The target is an S4 domain protein from Moorella, possibly a single domain of it: MPHPAGKDQYRTGKQPARCLKGLIMPSKNVPITTPSIRLDQFLKWAGIAATGGQAKAMIAGGLVRVNGQTEKRRSHPIGPGDEVEVKGDSYKLTAAPVD

The starting binder is a nanobody of 126 residues: QVQLVESGGGSVQAGGSLRLSCAASGNIDYINRLGWFRQAPGKEREGVAALFRLSGNAYYADSVKGRFTVSLDNAKNTVYLQMNSLKPEDTALYYCAARRFGLDGDPFSFDGFPYWGQGTQVTVSA

Predicted starting complex, target first:
């Protein structure tokens, strides 16, 4: 007897996106113009945090993951190819031309 | 080149509402912040509301918080400013502005906005 995959939560784990660590969560591309950027600067760059203080608080509070791992160091460097998850959204860093 | 065209200004009595629109066109791929600014006669230009395109976060000046709402229609590349409970003090020329990604996260750091519309007048009578 065939079983519809859309109704079987075992196929996607228990929860659609969160249990699978964002397997189906959309990523938003964020171009950066340098080879790397500090995590706190990235949150400001993408408009996720309005101030450095807000960025610091989010990072220290464990609200930010880098490549699937919670990161609490505001100065942690990230660059093209890295993925940042915060507030249920996923952001993929990409390289942009400087000019 | 980025072009911004505002519309929706006009005259309204105190307590009324208006909705401003700002259509963005041109090379907008790296535009991540859209903002509304205003300038009353004889006064300096001030920030009103700002929206970060990627995150969807919106920020407001204290004087309009709770009365004004900024939103974005990504399909139309149009940002809106819904202005409710208007006061005579809101009378001003309203400008749409846009900027690219940047390290300055202050939503009202107007010095970094290279692209501006021509403005639309809002007049609120007592």
């Amino acid at each position: 007897m065939p079983h519809p995959a859309g109704k079987d939560q075992y196929r996607t784990g228990k929860q659609p996106a969160r249990c699978l660590k964002g397997l189906i969560m959309p990523s938003k591309n964020v171009p950066i113009t340098t080879p790397s950027i500090r995590l706190d600067q990235f949150l400001k760059w993408a408009g996720i945090a309005a101030t450095g203080g807000q960025a610091k608080a989010m990072i220290a509070g464990g609200l930010v993951r880098v490549n699937g791992q919670t990161e609490k160091r505001r100065s942690h460097p990230i660059g093209p190819g890295d993925e940042v998850e915060v507030k249920g959204d996923s952001y993929k860093l990409t390289a942009a031309p400087v000019d | 080149q980025v072009q911004l065209v505002e519309s929706g200004g006009g005259s309204v009595q105190a307590g009324g509402s208006l909705r401003l629109s700002c259509a963005a066109s041109g090379n907008i791929d790296y535009i991540n912040r859209l903002g509304w600014f205003r300038q009353a006669p004889g006064k300096e230009r001030e920030g009103v509301a700002a929206l970060f395109r990627l995150s969807g976060n919106a920020y407001y000046a204290d004087s309009v918080k709770g009365r004004f709402t900024v939103s974005l229609d990504n399909a139309k590349n149009t940002v809106y400013l819904q202005m409710n409970s208007l006061k005579p003090e809101d009378t001003a020329l309203y400008y749409c502005a846009a900027r690219r990604f940047g390290l300055d996260g202050d939503p009202f750091s107007f010095d970094g906005f290279p692209y501006w519309g021509q403005g639309t007048q809002v007049t609120v009578s007592a």

The site of interest spans the target's helical residues Gln41 and Lys44 to Ala46, the loop from Gly47 to Thr51, strand residues Lys28 to Pro31 and Tyr91, and loop residues Thr33 and Ala96 to Asp99. Numbering is sequential along each chain, with no antibody scheme applied.

All structures here are computed, so every effect on binding is a prediction rather than a measurement. Each mutant carries one edit and is compared with the incumbent, the best design so far. The first incumbent is the starting nanobody, which has no reliable modeled position on the target.

## Isoleucine at 105

What does Gly105Ile, a branched side chain added to the binder's CDR3 loop, do? Predicted binding is reduced. Neither version docks convincingly, so there are no contacts to explain the difference, and glycine stays.

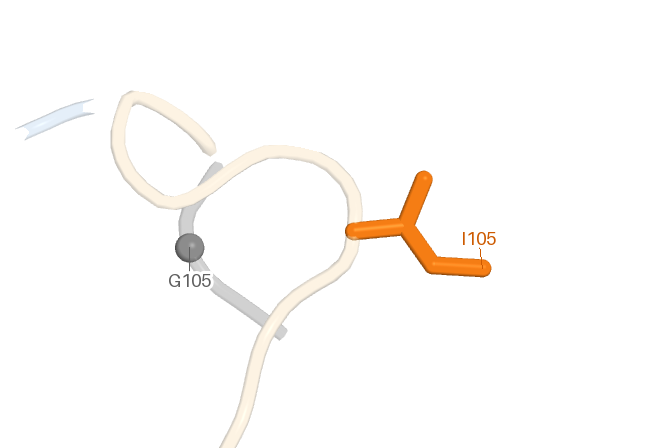
Gly105Ile, with the old binder laid onto the new pose and no target residue near enough to draw; close-ups show the old side chain in gray, the new in orange and target residues in blue. Here and below, any dashes link polar atoms that lie close in one sampled model; only those that persist from model to model count as bonds in the text.

## Glutamine at 52

How does Phe52Gln fare, trading an aromatic ring in CDR2 for a polar amide? It comes out behind in the prediction. The binder's placement is uncertain with either residue, so the loss cannot be traced to an interaction.

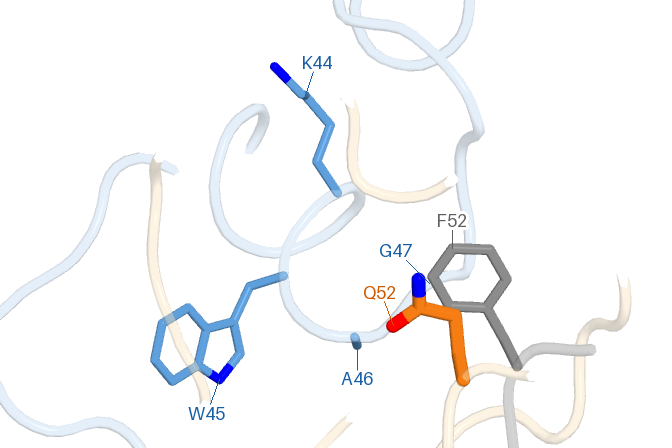
Phe52Gln with target residues Lys44, Trp45, Ala46 and Gly47.

## Glutamine at 107

What follows from Pro107Gln in CDR3? Predicted binding is improved, and this mutant becomes the incumbent. The nanobody now has a credible pose, in which Gln107 rests against the target's Lys44 and Ala50 and forms a backbone-to-backbone hydrogen bond with Ala50. Proline lacks an amide hydrogen and restricts the chain, so removing it may matter as much as adding glutamine.

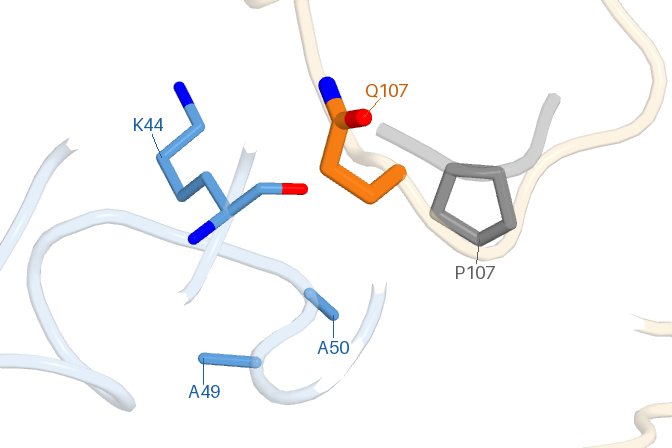
Pro107Gln with target residues Lys44, Ala49 and Ala50.

## Isoleucine at 54

Does Leu54Ile, which only moves a branch in a CDR2 side chain, make a difference? The edit is predicted to be helpful and is carried forward. Both residues hydrogen-bond through their backbone to the target's Lys28, but leucine lies against Val30 whereas isoleucine meets Tyr91. The new shape probably fits better beside that aromatic ring.

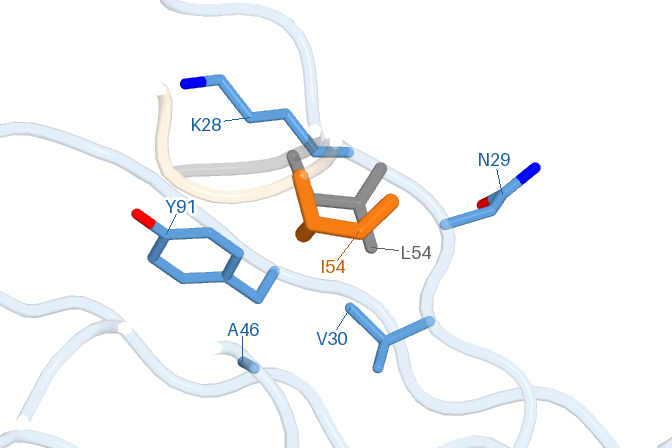
Leu54Ile with target residues Lys28, Asn29, Val30, Ala46 and Tyr91.

## Tyrosine at 101

What happens when Phe101Tyr adds a hydroxyl to a ring in CDR3? Predicted binding is essentially unchanged, and the incumbent keeps phenylalanine. Either ring sits against the target's Val30, Pro31 and Trp45. The hydroxyl finds no hydrogen-bonding partner on the target and seems to add nothing to this nonpolar contact.

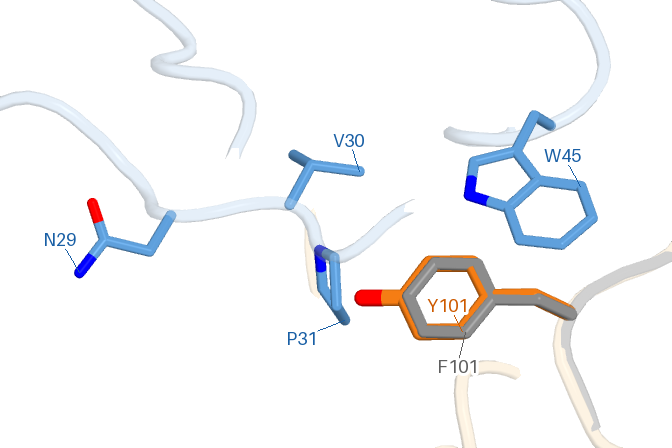
Phe101Tyr with target residues Asn29, Val30, Pro31 and Trp45.

## Proline at 102

How does CDR3 respond to Gly102Pro? The mutant comes out far behind in the prediction. Glycine only grazes the target's Lys44 and Trp45, while proline contacts Trp45 and makes a backbone hydrogen bond to Thr33.

The whole binder shifts, however. Its Phe52 and Ile54 pick up contacts, but its Leu103 loses the packing with target Gln41 and Lys44 and the hydrogen bond to Lys44. The edited residue's gains appear to cost its neighbor more than they are worth.

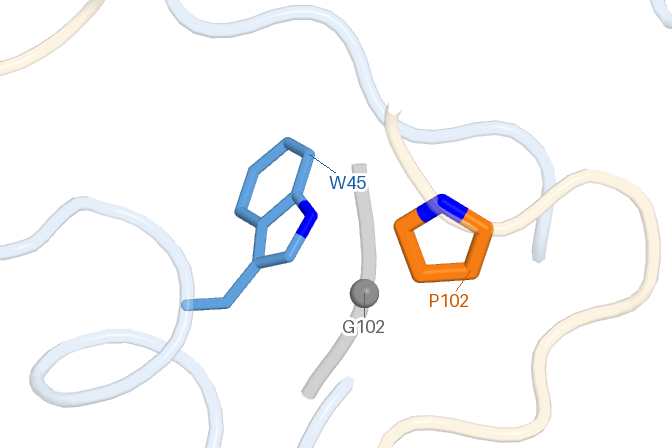
Gly102Pro with target Trp45, the old binder laid onto the new pose.

## Methionine at 29

What comes of Asp29Met, which removes a negative charge from CDR1? It comes out ahead in the prediction and makes the new incumbent. The residue itself does little: aspartate brushes the target's Pro31, and methionine brushes Pro31 and Ala96.

The larger changes lie elsewhere. The binder's Tyr30 trades packing on target Pro31 and Pro97 for Thr33 and Asp99, and its Arg100 gains a salt bridge with Asp99, although its Ser55 loses contact with Ile48. Removing an acid may make it easier for these loops to approach the acidic Asp99.

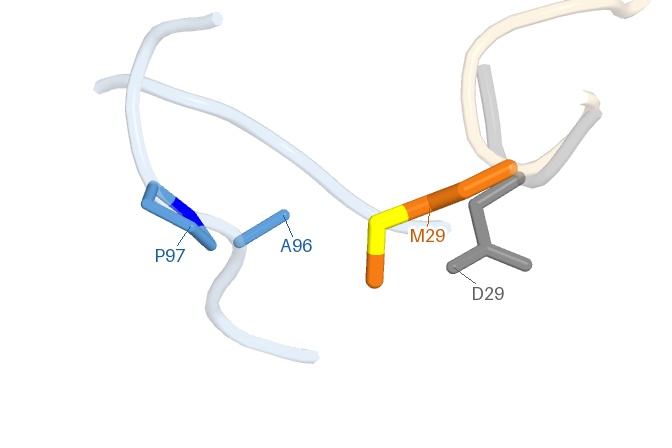
Asp29Met with target residues Ala96 and Pro97.

## Tyrosine at 101 again

How does Phe101Tyr behave now that the binder carries Met29? This time it is predicted to be harmful. Phenylalanine here contacts the target's Pro31 and Trp45. Tyrosine keeps both and adds Val30, while the binder's Ile54 gains packing on Lys28. These contacts do not explain the decline, but the result shows that an edit harmless in one background can be costly in another.

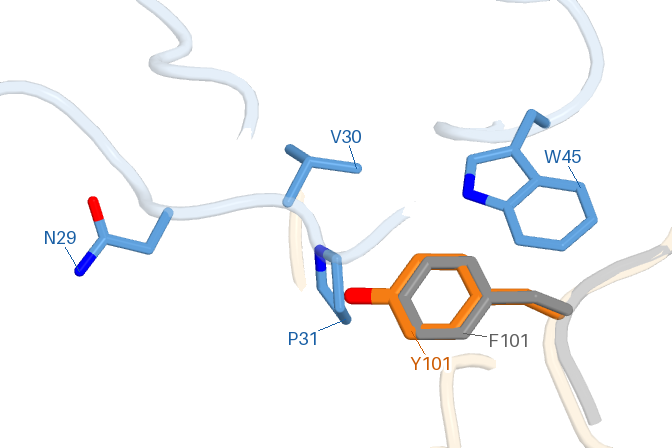
Phe101Tyr in the Met29 background, with target residues Asn29, Val30, Pro31 and Trp45.

## Arginine at 108

What is the effect of Phe108Arg, a positive charge in place of a CDR3 ring? Predicted binding is greatly reduced. Both side chains touch the target's Ala50, but the pose moves. The binder's Tyr30 loses its hold on target Pro97 and Asp99, and its Ser55 switches its hydrogen bond from the backbone of Gly47 to that of Ala46. New packing by binder Phe52 and Ile54 does not compensate. The ring may help seat the nanobody in a way that a flexible, charged chain cannot.

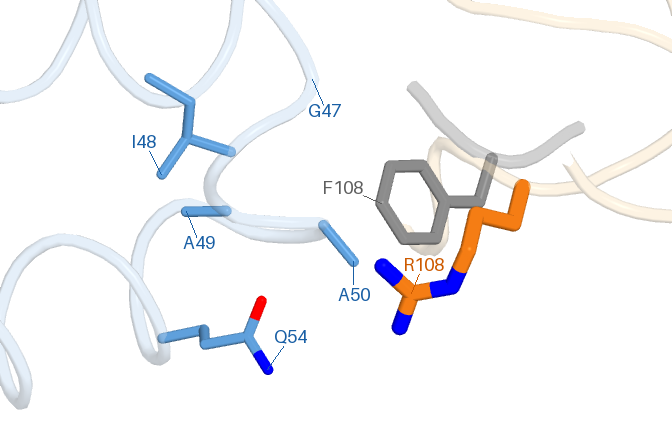
Phe108Arg with target residues Gly47, Ile48, Ala49, Ala50 and Gln54.

## Methionine at 102

How does a flexible side chain fare in CDR3, as in Gly102Met? The edit is predicted to be very harmful. Glycine's light touch on the target's Lys44 and Trp45 gives way to no lasting contact. Binder Phe52 and Ile54 again gain packing, but Tyr30 and Ser55 lose their hydrogen bonds to the target backbone, and Arg100 loses its salt bridge. Since both proline and methionine do badly, the loop probably needs glycine's small size or backbone freedom.

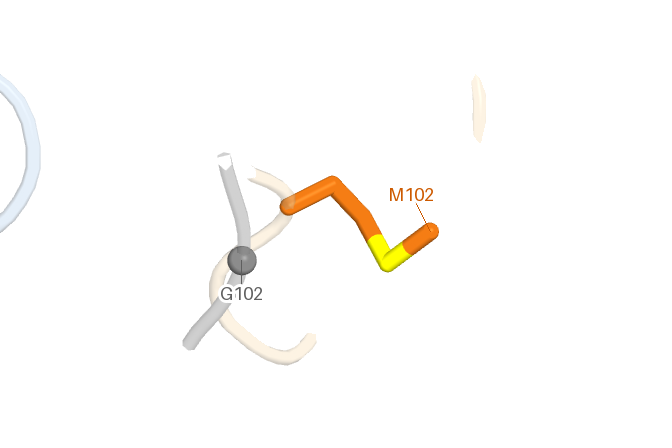
Gly102Met, with the old binder laid onto the new pose and no target residue close enough to draw.

## Methionine at 27

What does Asn27Met, a nonpolar replacement in CDR1, bring? Predicted binding is reduced. Asparagine sits just within reach of the target's Asp99, whereas methionine has no consistent partner, and the binder's Tyr30 loses its packing on Thr33. A polar residue may suit this charged edge better, though the original contact is too faint to be sure.

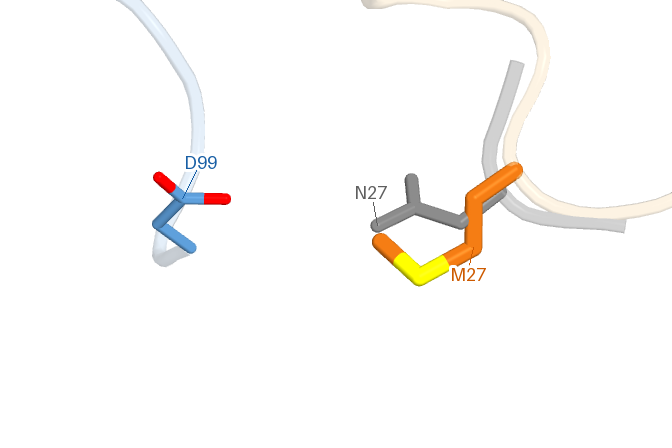
Asn27Met with target Asp99.

## Arginine at 55

Where does Ser55Arg, a much longer side chain in CDR2, leave the design? It falls far behind in the prediction. Serine hydrogen-bonds to the backbone of the target's Gly47, and with arginine the binder has no dependable pose at all. A short hydroxyl suits a close approach to the main chain, where there is probably little room for arginine.

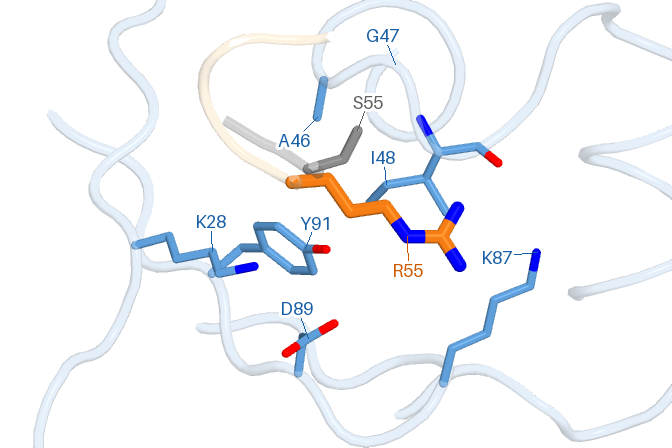
Ser55Arg laid onto the earlier design's pose, with target residues Lys28, Ala46, Gly47, Ile48, Lys87, Asp89 and Tyr91.

## Threonine at 103

What happens with Leu103Thr, a shorter and more polar residue in CDR3? Predicted binding is sharply reduced. Leucine nestles against the target's Gln41, Lys44 and Trp45, and its backbone hydrogen-bonds to Lys44. Threonine keeps that bond but loses the packing, which points to leucine's nonpolar bulk as the important feature. Even lysine and glutamine offer carbon chains for such a side chain to lean on.

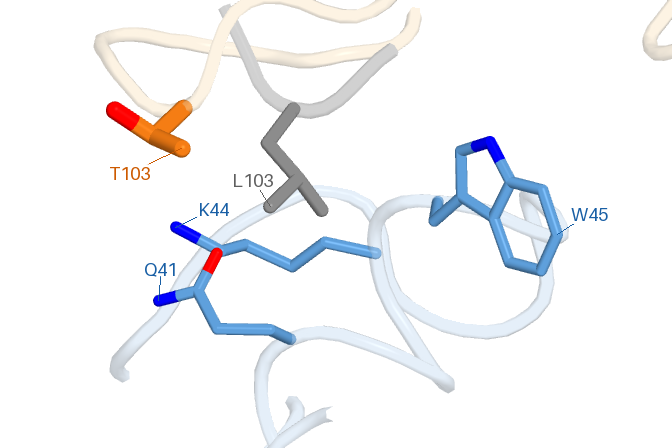
Leu103Thr with target residues Gln41, Lys44 and Trp45.

## Leucine at 57

How does Asn57Leu do, keeping a similar size in CDR2 but changing the chemistry? It is predicted to be strongly harmful. Asparagine hydrogen-bonds to the backbone of the target's Gly47, while leucine lies against Ile48 instead. Elsewhere, binder Met29 gains contact with target Pro97 and binder Tyr30 loses Thr33. The new nonpolar contact seems a poor substitute for satisfying a polar backbone group.

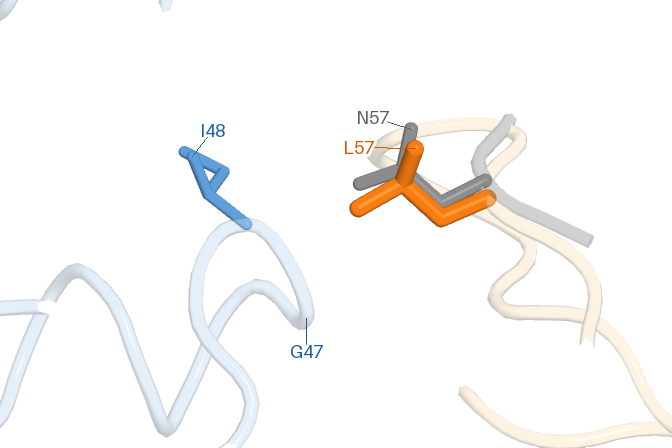
Asn57Leu with target residues Gly47 and Ile48.

## Asparagine at 101

What if Phe101Asn replaces this CDR3 ring with a small amide? The mutant comes out well behind in the prediction, by a wide margin. Asparagine still touches the target's Trp45 but no longer reaches Pro31. The binder's Arg100 loses its salt bridge and its Leu103 loses packing on Lys44, despite new contacts from Met29, Ile54 and Ser55. A ring spanning Pro31 and Trp45 probably helps position the neighboring loop residues.

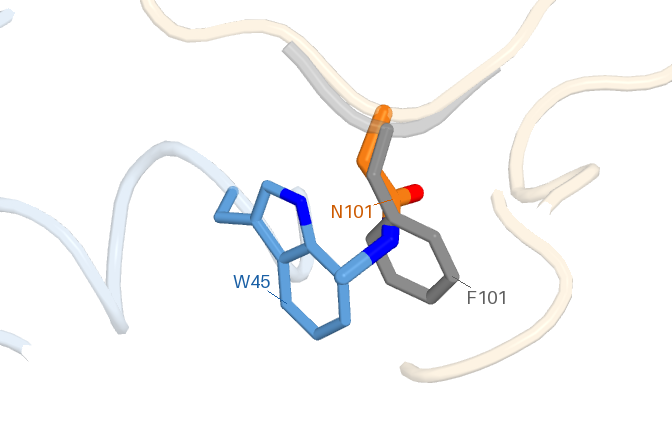
Phe101Asn with target Trp45, the old binder laid onto the new pose.

## Asparagine at 100

What is the result of Arg100Asn, which removes a positive charge from CDR3? Predicted binding is reduced. Arginine pairs with the target's Asp99, whereas the shorter, neutral asparagine makes no persistent contact. The binder's Tyr30 also loses its packing on Asp99, though its Met29 gains Pro97. The salt bridge appears to help hold this end of the target in place.

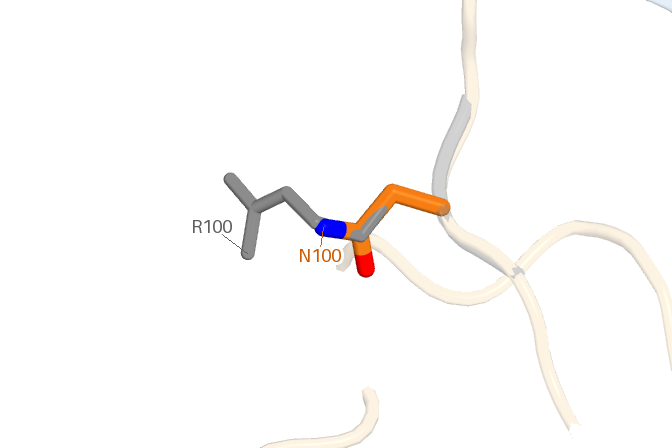
Arg100Asn, with the old binder laid onto the new pose and no target residue within drawing range.

## Asparagine at 30

How does Tyr30Asn, a smaller polar side chain in CDR1, compare? It comes out behind in the prediction. Tyrosine lies against the target's Thr33 and Asp99 and hydrogen-bonds to the backbone of Pro97, while asparagine only skims Asp99. It can form hydrogen bonds too, but likely lacks the reach and broad surface needed here.

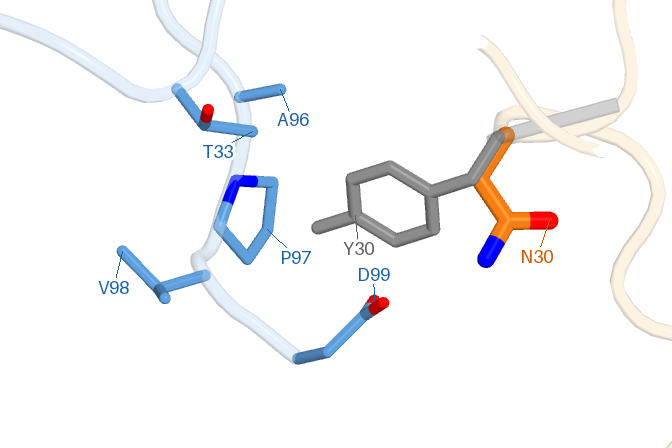
Tyr30Asn with target residues Thr33, Ala96, Pro97, Val98 and Asp99.

## Leucine at 100

What does the nonpolar edit Arg100Leu do in CDR3? Predicted binding is greatly reduced. Arginine's salt bridge with the target's Asp99 is gone, and the binder no longer settles into a trustworthy pose. Both replacements at this position remove the charge, and leucine may cost more than asparagine because it offers nothing polar to the nearby acid.

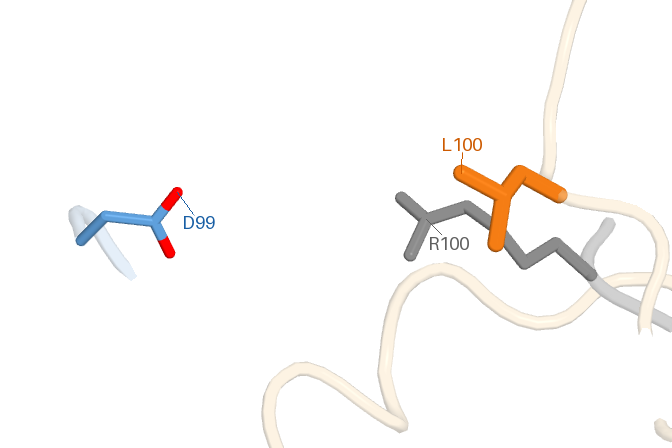
Arg100Leu with target Asp99.

## The design and its interface

The best design overall carries Pro107Gln, Leu54Ile and Asp29Met. It comes out far ahead of the start in the prediction and has a confidently modeled interface.

Its sequence is: QVQLVESGGGSVQAGGSLRLSCAASGNIMYINRLGWFRQAPGKEREGVAALFRISGNAYYADSVKGRFTVSLDNAKNTVYLQMNSLKPEDTALYYCAARRFGLDGDQFSFDGFPYWGQGTQVTVSA

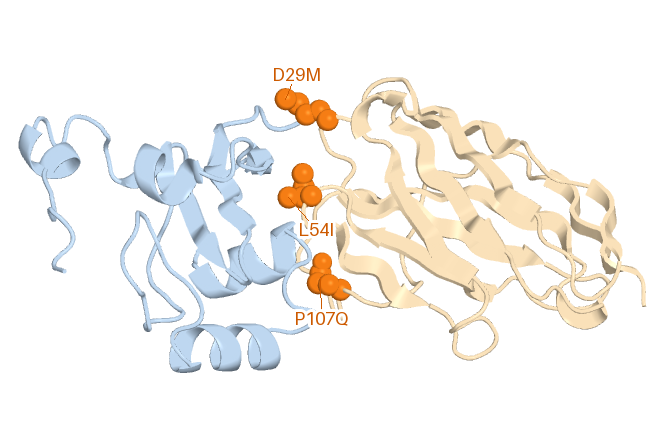
The whole final complex, with the target in pale blue, the binder in pale orange and side chains that differ from the start as orange spheres.

The predictions favor nonpolar packing around the target's Trp45. The binder's Phe101 supplies a ring against Pro31 and Trp45, and its Leu103 covers Gln41, Lys44 and Trp45, with glycine best between them. Binder Gln107 and Phe108 meet target Ala50, where a backbone free to hydrogen-bond and an aromatic ring are preferred, respectively. Binder Ile54 adds a branched side chain against target Tyr91.

Exposed target backbone calls for small polar partners. The binder's Ser55 and Asn57 both hydrogen-bond to Gly47, beside its Phe52, and its Asn32, which was never edited, bonds to the backbone of Trp45. Around the target's Asp99, the predictions favor a long positive side chain at binder position 100, a tyrosine at 30 that reaches Thr33 and Pro97, and methionine over aspartate at 29.

The changes to avoid, by these predictions, are proline at binder position 107, added bulk at 102, a long charged chain at 55 or 108, small polar residues at 30, 101 or 103, nonpolar ones at 27 or 57, and loss of the charge at 100. New contacts alone are a poor guide, since several mutants gain them while giving up the interactions that appear to anchor the binder.